# Substitutions in a nanobody designed against acylphosphatase

The target was acylphosphatase from unclassified Candidatus Cloacimonadota.

Target sequence: MHSWKIIARGRVQGVGFRHYAQTCARRCGITGYVRNLYDGSVLIEATGDQESLNRFCELLRNANRFIDVRELEIIEQDKTVMYNDFQIL

Starting nanobody, numbered sequentially along its chain: EVQLVESGGGLVQPGGSLRLSCAASGFIIRFLTMSWVRQAPGKGLEWIGRIGARGETDYNPSLKSLVTISRDNSKNTLYLQMNSLRAEDTATYYCARYSERTGGLDYWGQGTTVTVSS

Here is the predicted structure of the unmutated complex.
Amino acid sequence: MHSWKIIARGRVQGVGFRHYAQTCARRCGITGYVRNLYDGSVLIEATGDQESLNRFCELLRNANRFIDVRELEIIEQDKTVMYNDFQIL
Amino acid sequence: EVQLVESGGGLVQPGGSLRLSCAASGFIIRFLTMSWVRQAPGKGLEWIGRIGARGETDYNPSLKSLVTISRDNSKNTLYLQMNSLRAEDTATYYCARYSERTGGLDYWGQGTTVTVSS
């Protein structure tokens, strides 16, 4: 189990991305949360095994025609944080 | 901690080839744009090129026929292949991370030195 801090940049606010991220997380067995940041990016804290986290990020990058994820900045956390669900905050 | 470490520099003869590596730690390069930049002794910085989040490459037109940028996501490592090297390619070579937040290069390696000489 690993925890990743993920910052998504591009056209990711106001386009359904947080709901899309929650859907992808639940399909991949990822727990954590997603929230908007004031600079127009989206922060995700995600916990899961490495294969599930990689699949989750691929789904985030390959969203629908309304969402344009230009980059994902991913930083592995030193400590694993356990969550019960994946919430939109 | 975010780190970029270049390696593979050294002495090479004119006409030779060299592959430089840039190992990234503290972040994952797979979904980012990464760049190579060089600085010849006594000169300014010269942009070499970049590889984007989806693998698209873009090169300095003056160097395009001489260089190839690639990466190995499983090793979290960026590469610069250089061919047909000339004395003017003597420089310190840096890899750097592009940030969409700033629109510029936010983290740089320490560089690796390439010397092209007989």
């Amino acid at each position: 189990m690993h925890s990743w801090k993920i910052i998504a940049r591009g056209r990711v606010q106001g386009v359904g991305f947080r709901h899309y991220a929650q859907t992808c997380a639940r399909r991949c067995g990822i727990t954590g949360y997603v929230r908007n940041l004031y600079d127009g990016s989206v922060l995700i804290e995600a916990t899961g095994d490495q294969e599930s986290l990689n699949r989750f990020c691929e789904l985030l990058r390959n969203a629908n025609r309304f969402i344009d994820v230009r980059e994902l900045e991913i930083i592995e956390q030193d400590k694993t944080v356990m969550y019960n669900d994946f919430q939109i905050l | 901690e975010v780190q970029l470490v270049e390696s593979g520099g050294g002495l090479v003869q004119p006409g030779g080839s060299l592959r430089l590596s840039c190992a990234a730690s503290g972040f994952i390069i797979r979904f980012l744009t990464m760049s190579w930049v060089r600085q010849a002794p006594g000169k300014g910085l010269e942009w070499i090129g970049r590889i984007g989040a989806r693998g698209e490459t873009d090169y300095n037109p003056s160097l395009k026929s001489l260089v190839t940028i690639s990466r190995d996501n499983s090793k979290n490592t960026l590469y610069l292949q250089m061919n047909s090297l000339r004395a003017e390619d003597t420089a310190t070579y840096y890899c750097a991370r592009y940030s969409e937040r700033t629109g510029g290069l936010d983290y740089w390696g320490q560089g690796t030195t390439v010397t092209v000489s007989s």

All structures and binding outcomes here were predicted by computer, not measured.

## Trial 1: arginine 101 to alanine

The starting design served as the first template. Its CDR3 residue Arg101 lay against target Arg9, although both were positively charged. The alanine variant showed poorer predicted binding and was set aside. It could not be placed reliably on the target, but the long arginine side chain may have offered packing that outweighed the repulsion.

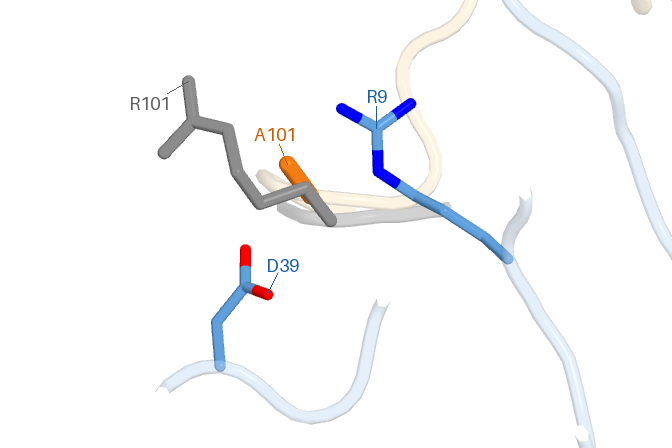
Arginine 101 to alanine, with the old side chain in gray, the new one in orange, and target residues Arg9 and Asp39 in blue. Here and below, any dashes link polar atoms that lie close in one sampled model; a bond that most other predictions lack is treated as absent in the text.

## Trial 2: arginine 30 to lysine

The binder was changed to lysine at CDR1 Arg30, which rested on target Glu58 and formed a salt bridge with it, near the like charge of target Arg61. Essentially no net effect on binding was predicted, and the template kept arginine. Lysine lost the packing but preserved both charge interactions, suggesting that positive charge mattered more here than shape.

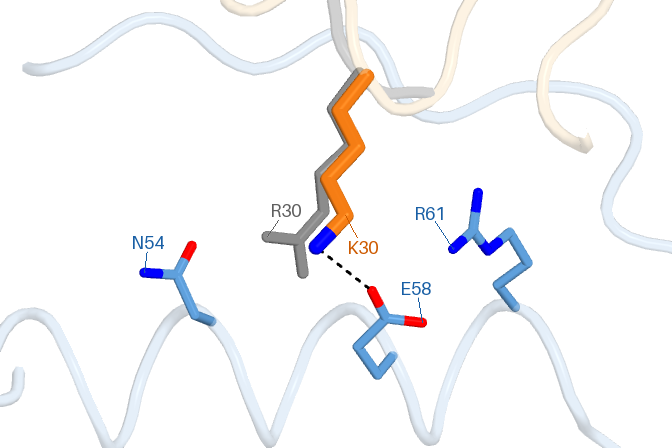
Arginine 30 to lysine, beside target Asn54, Glu58 and Arg61.

## Trial 3: arginine 97 to serine

The binder was altered to serine at CDR3 Arg97, the salt-bridge partner of target Glu73. Its modelled grip was thereby loosened, so arginine stayed. No dependable bound structure emerged, but a short, neutral serine probably could not replace the charge pair.

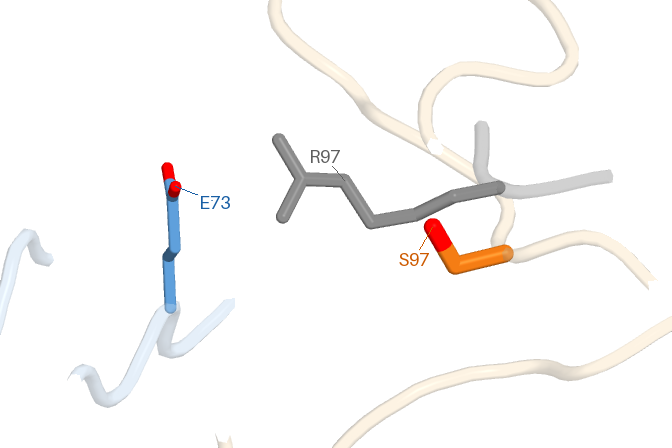
Arginine 97 to serine, beside target Glu73.

## Trial 4: isoleucine 28 to leucine

In CDR1, Ile28 sat against target Trp4 and Ile74, its backbone hydrogen-bonded to that of Ile74. The leucine form was predicted to grip about as tightly, and the template was unchanged. Leucine reproduced all these contacts, so this hydrophobic patch seemed to accept either isomer.

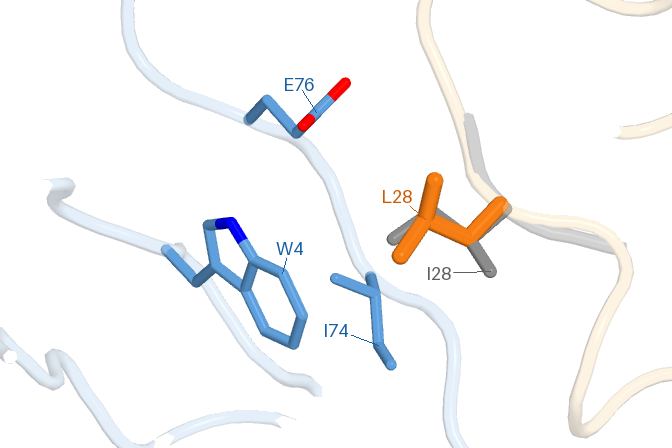
Isoleucine 28 to leucine, with target Trp4, Ile74 and Glu76.

## Trial 5: glutamate 100 to leucine

In CDR3, Glu100 lay against target Arg9, Arg70 and Glu71. It formed a salt bridge with Arg70 and a backbone hydrogen bond to Glu71, whose negative charge was close to its own. The leucine variant showed far better predicted binding and became the template.

Leucine kept the packing and the hydrogen bond while giving up both charge interactions. Relief from repulsion, and a lower cost of shedding water, probably outweighed the lost salt bridge. Charged target residues have hydrocarbon stems, against which a nonpolar side chain can settle.

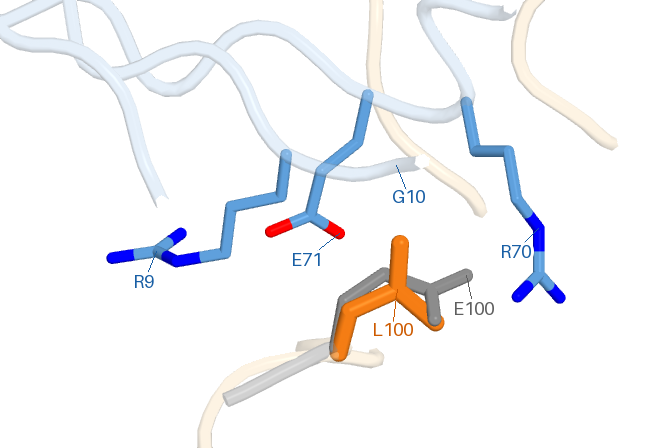
Glutamate 100 to leucine, among target Arg9, Gly10, Arg70 and Glu71.

## Trial 6: leucine 100 to phenylalanine

The binder was changed to phenylalanine at the new Leu100, which contacted target Arg9, Arg70 and Glu71. What followed was a large impairment of computed binding, and leucine was retained. The variant's position on the target was uncertain; a rigid ring may have been too bulky for the site.

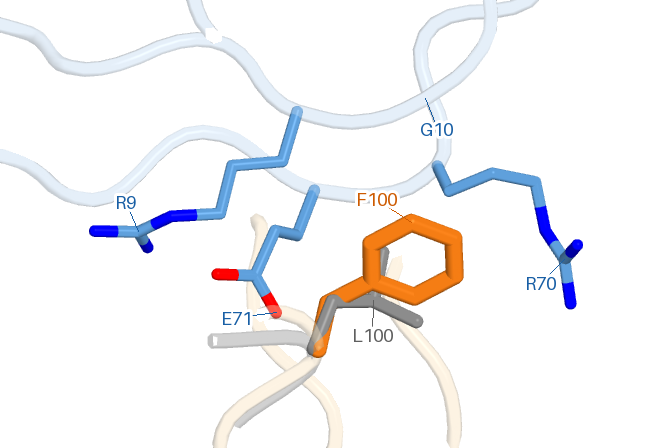
Leucine 100 to phenylalanine, among target Arg9, Gly10, Arg70 and Glu71.

## Trial 7: isoleucine 28 to tyrosine

The binder was altered to tyrosine at Ile28, which touched target Trp4 and Ile74. Its predicted grip was loosened, and isoleucine remained. Tyrosine still touched both residues and added a hydrogen bond to target Glu76, but the backbone bond to Ile74 disappeared. Since leucine had preserved that bond, the larger ring probably displaced the main chain.

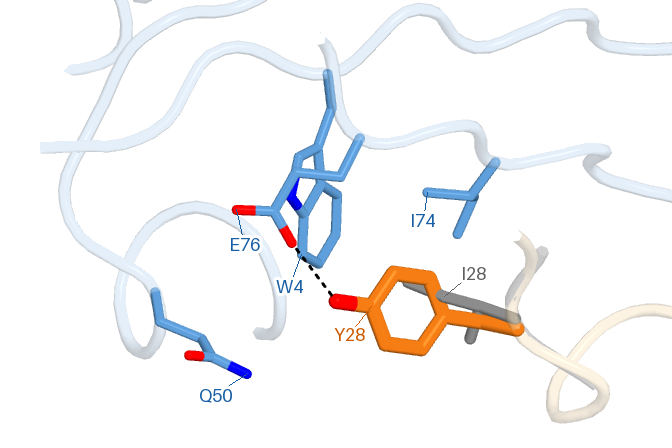
Isoleucine 28 to tyrosine, with target Trp4, Gln50, Ile74 and Glu76.

## Trial 8: leucine 32 to histidine

In CDR1, Leu32 leaned on target Glu71. The histidine form was predicted to grip far less tightly and was dropped. Its contacts could not be assigned reliably, though a polar ring may have been a poor replacement for leucine's aliphatic surface.

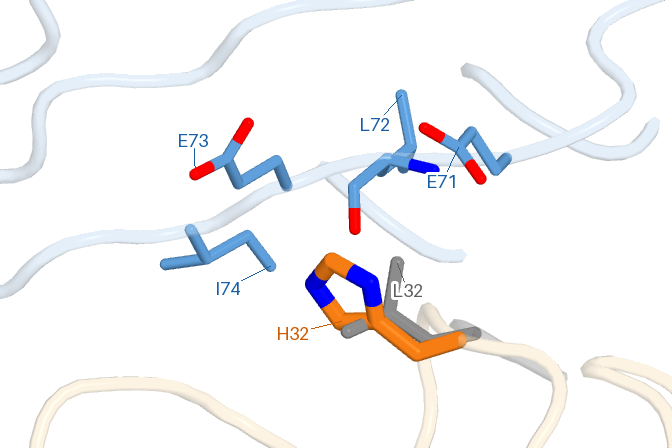
Leucine 32 to histidine, overlaid on the template's pose, with target Glu71, Leu72, Glu73 and Ile74.

## Trial 9: phenylalanine 27 to serine

In CDR1, Phe27 only grazed target Ile74. The serine variant showed poorer modelled binding and was not kept. Serine made the same marginal contact, so the interface did not explain the loss. The ring may instead have supported the binder's own loop.

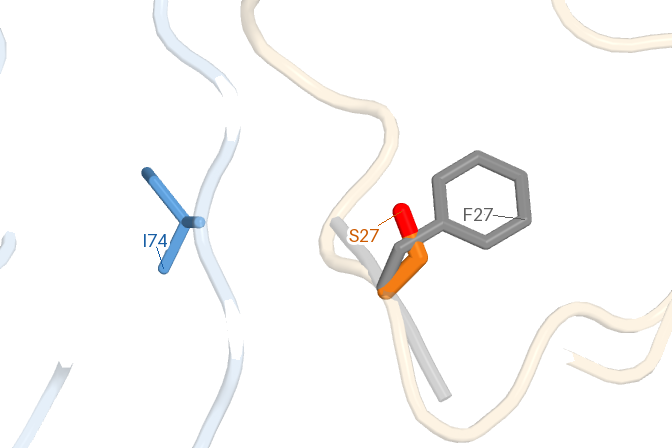
Phenylalanine 27 to serine, near target Ile74.

## Trial 10: leucine 100 to valine

The binder was changed to valine at Leu100, which nestled against target Arg9, Arg70 and Glu71. A large impairment of binding was predicted, so leucine stayed. Valine kept the same partners and the backbone hydrogen bond, while binder Arg54 lost its bond to the backbone of target Val69. These contacts hardly explained so large an effect. Perhaps the shorter, beta-branched valine filled the site less well than leucine.

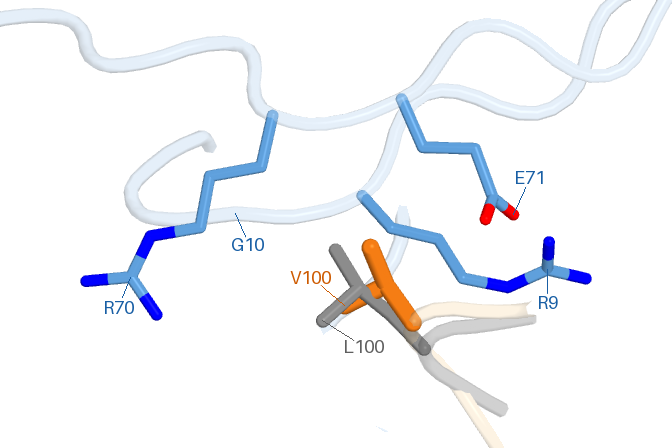
Leucine 100 to valine, among target Arg9, Gly10, Arg70 and Glu71.

## Trial 11: leucine 32 to tyrosine

The binder was altered to tyrosine at Leu32, the neighbour of target Glu71. Its computed grip was greatly loosened, and the template stood. As with histidine, no trustworthy bound arrangement was found, suggesting that this position had little room for a ring.

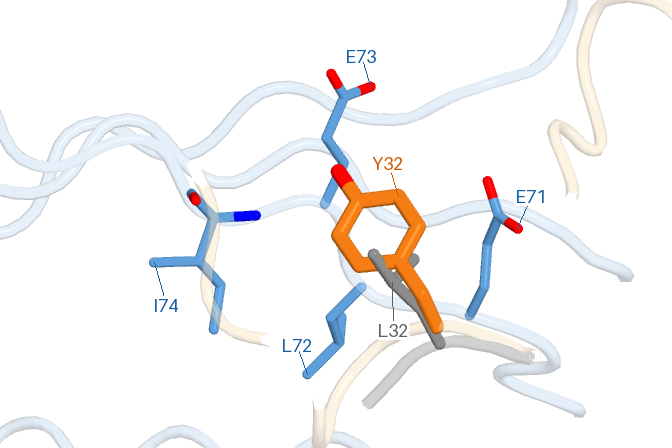
Leucine 32 to tyrosine, overlaid on the template's pose, with target Glu71, Leu72, Glu73 and Ile74.

## Trial 12: arginine 54 to threonine

In CDR2, Arg54 lay along target Arg61 despite their like charges, and hydrogen-bonded to target Asn62 and the backbones of Arg61 and Val69. The threonine form was predicted to grip less tightly and was discarded.

Threonine merely brushed Arg61 and was probably too short to make those bonds. Elsewhere, binder Ile28 gained contact with target Glu76, and binder Arg30 was no longer near the charge of Arg61, but these shifts apparently did not compensate.

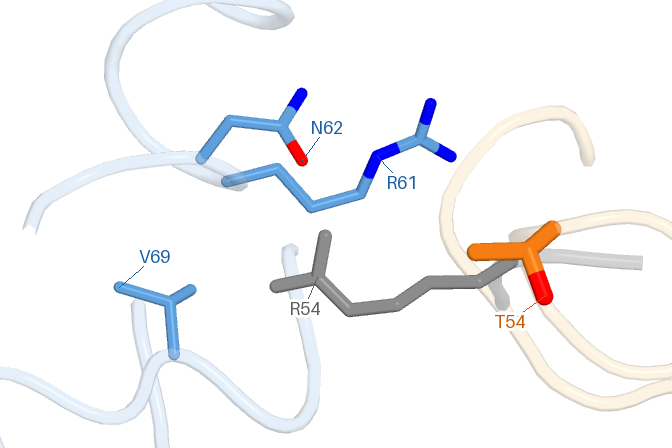
Arginine 54 to threonine, with target Arg61, Asn62 and Val69.

## Trial 13: serine 99 to alanine

In CDR3, Ser99 made only glancing contact with target Arg9 and Glu71. The alanine variant showed poorer predicted binding, so serine stayed. Alanine had no persistent target contact, and although binder Ile28 gained packing against target Glu76, binder Leu100 lost its backbone hydrogen bond to Glu71. The serine hydroxyl may have helped hold the loop in position for that bond.

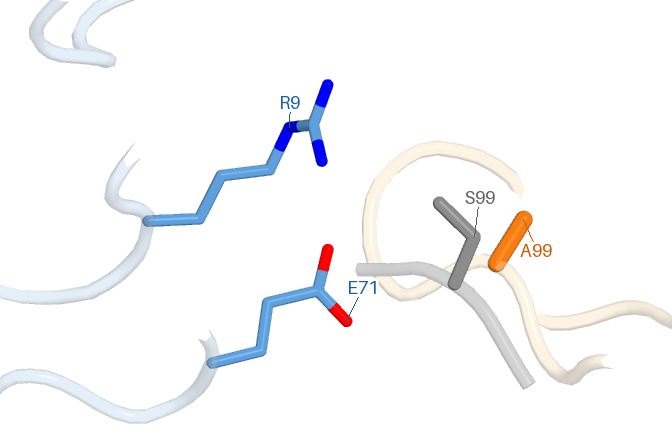
Serine 99 to alanine, near target Arg9 and Glu71.

## Trial 14: phenylalanine 31 to tyrosine

The binder was changed to tyrosine at CDR1 Phe31, which sat between the target's helical Cys57, Glu58 and Arg61 and its strand residues Leu72 and Ile74, bonding backbone to backbone with Leu72. What followed was an enhancement of predicted binding, and this variant became the template.

Tyrosine preserved those contacts and added hydrogen bonding to Glu58. Binder Arg30 lost its packing against Glu58, and binder Arg54 its bond to target Val69. The hydroxyl probably more than repaid these losses by reaching a polar partner while the ring stayed seated.

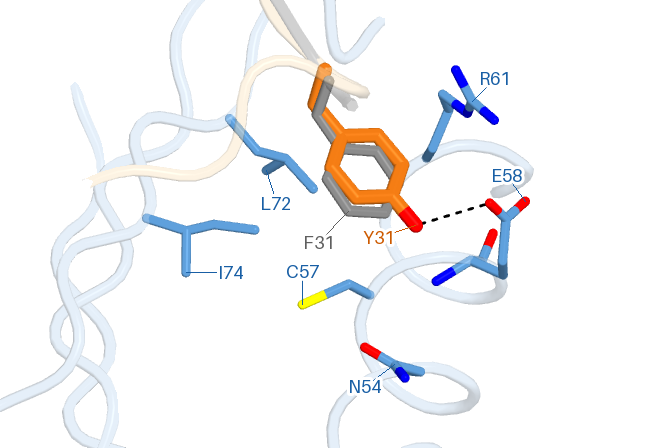
Phenylalanine 31 to tyrosine, among target Cys57, Glu58, Arg61, Leu72 and Ile74.

## Trial 15: arginine 54 to glutamine

The binder was altered to glutamine at Arg54, which still lay along target Arg61 and hydrogen-bonded to its backbone and to target Asn62. Its modelled grip was greatly loosened, and arginine was retained. Like threonine, glutamine scarcely reached Arg61. Polarity alone seemed insufficient without arginine's length and its hydrogen-donating guanidinium group.

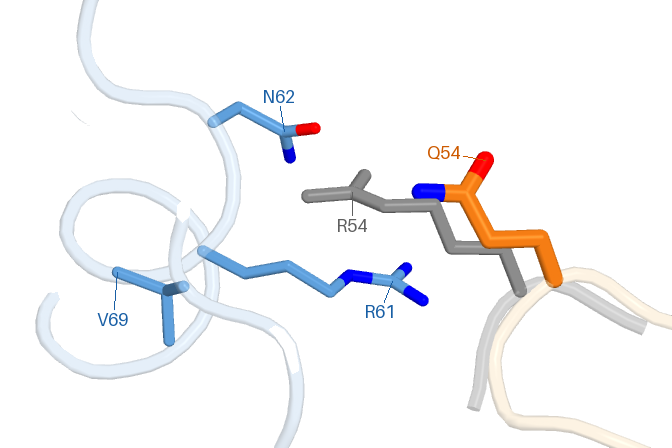
Arginine 54 to glutamine, with target Arg61, Asn62 and Val69.

## Trial 16: glycine 26 to leucine

In CDR1, Gly26 had only faint contact with target Ile74 and Ile75. The leucine form was predicted to grip more tightly and became the template. Its new contact was a hydrogen bond between its backbone and that of target Glu76. Replacing flexible glycine may have steadied the loop and extended its pairing along the target strand.

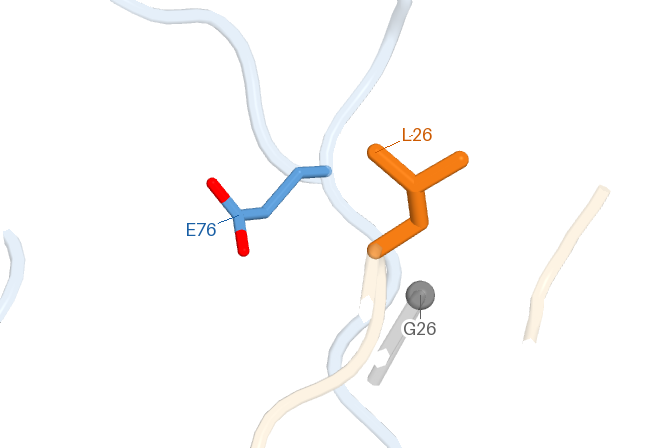
Glycine 26 to leucine, beside target Glu76.

## The final design and what the predictions favored

The best design combined glutamate 100 to leucine, phenylalanine 31 to tyrosine and glycine 26 to leucine. Its interface was modelled with confidence, and its predicted binding was far better than that of the starting design.

Final sequence: EVQLVESGGGLVQPGGSLRLSCAASLFIIRYLTMSWVRQAPGKGLEWIGRIGARGETDYNPSLKSLVTISRDNSKNTLYLQMNSLRAEDTATYYCARYSLRTGGLDYWGQGTTVTVSS

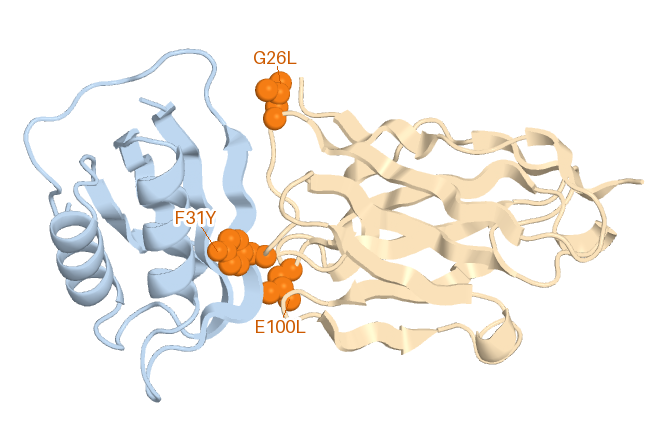
The whole final complex, with the target in pale blue, the binder in pale orange and the substituted side chains as orange spheres.

The predictions favored a binder whose CDR1 backbone paired with the target strand, with positions 26, 28 and 31 bonding to target Glu76, Ile74 and Leu72, respectively. Along that stretch they preferred leucine over glycine at 26, isoleucine or leucine at 28, and tyrosine at 31, where it also reached target Glu58. Medium-sized, aliphatic leucine suited binder positions 32 and 100, even among charged target residues.

For polar contacts, they favored a positive side chain at binder position 30 for target Glu58, arginine at 97 for target Glu73, and arginine at 54 for target Arg61 and Asn62. They argued against rings at binder positions 28, 32 and 100, glutamate or valine at 100, and shorter side chains at 54, 97 and 101. They also favored leaving binder Phe27 and Ser99 intact, since trimming either weakened predicted binding despite their minimal contact with the target.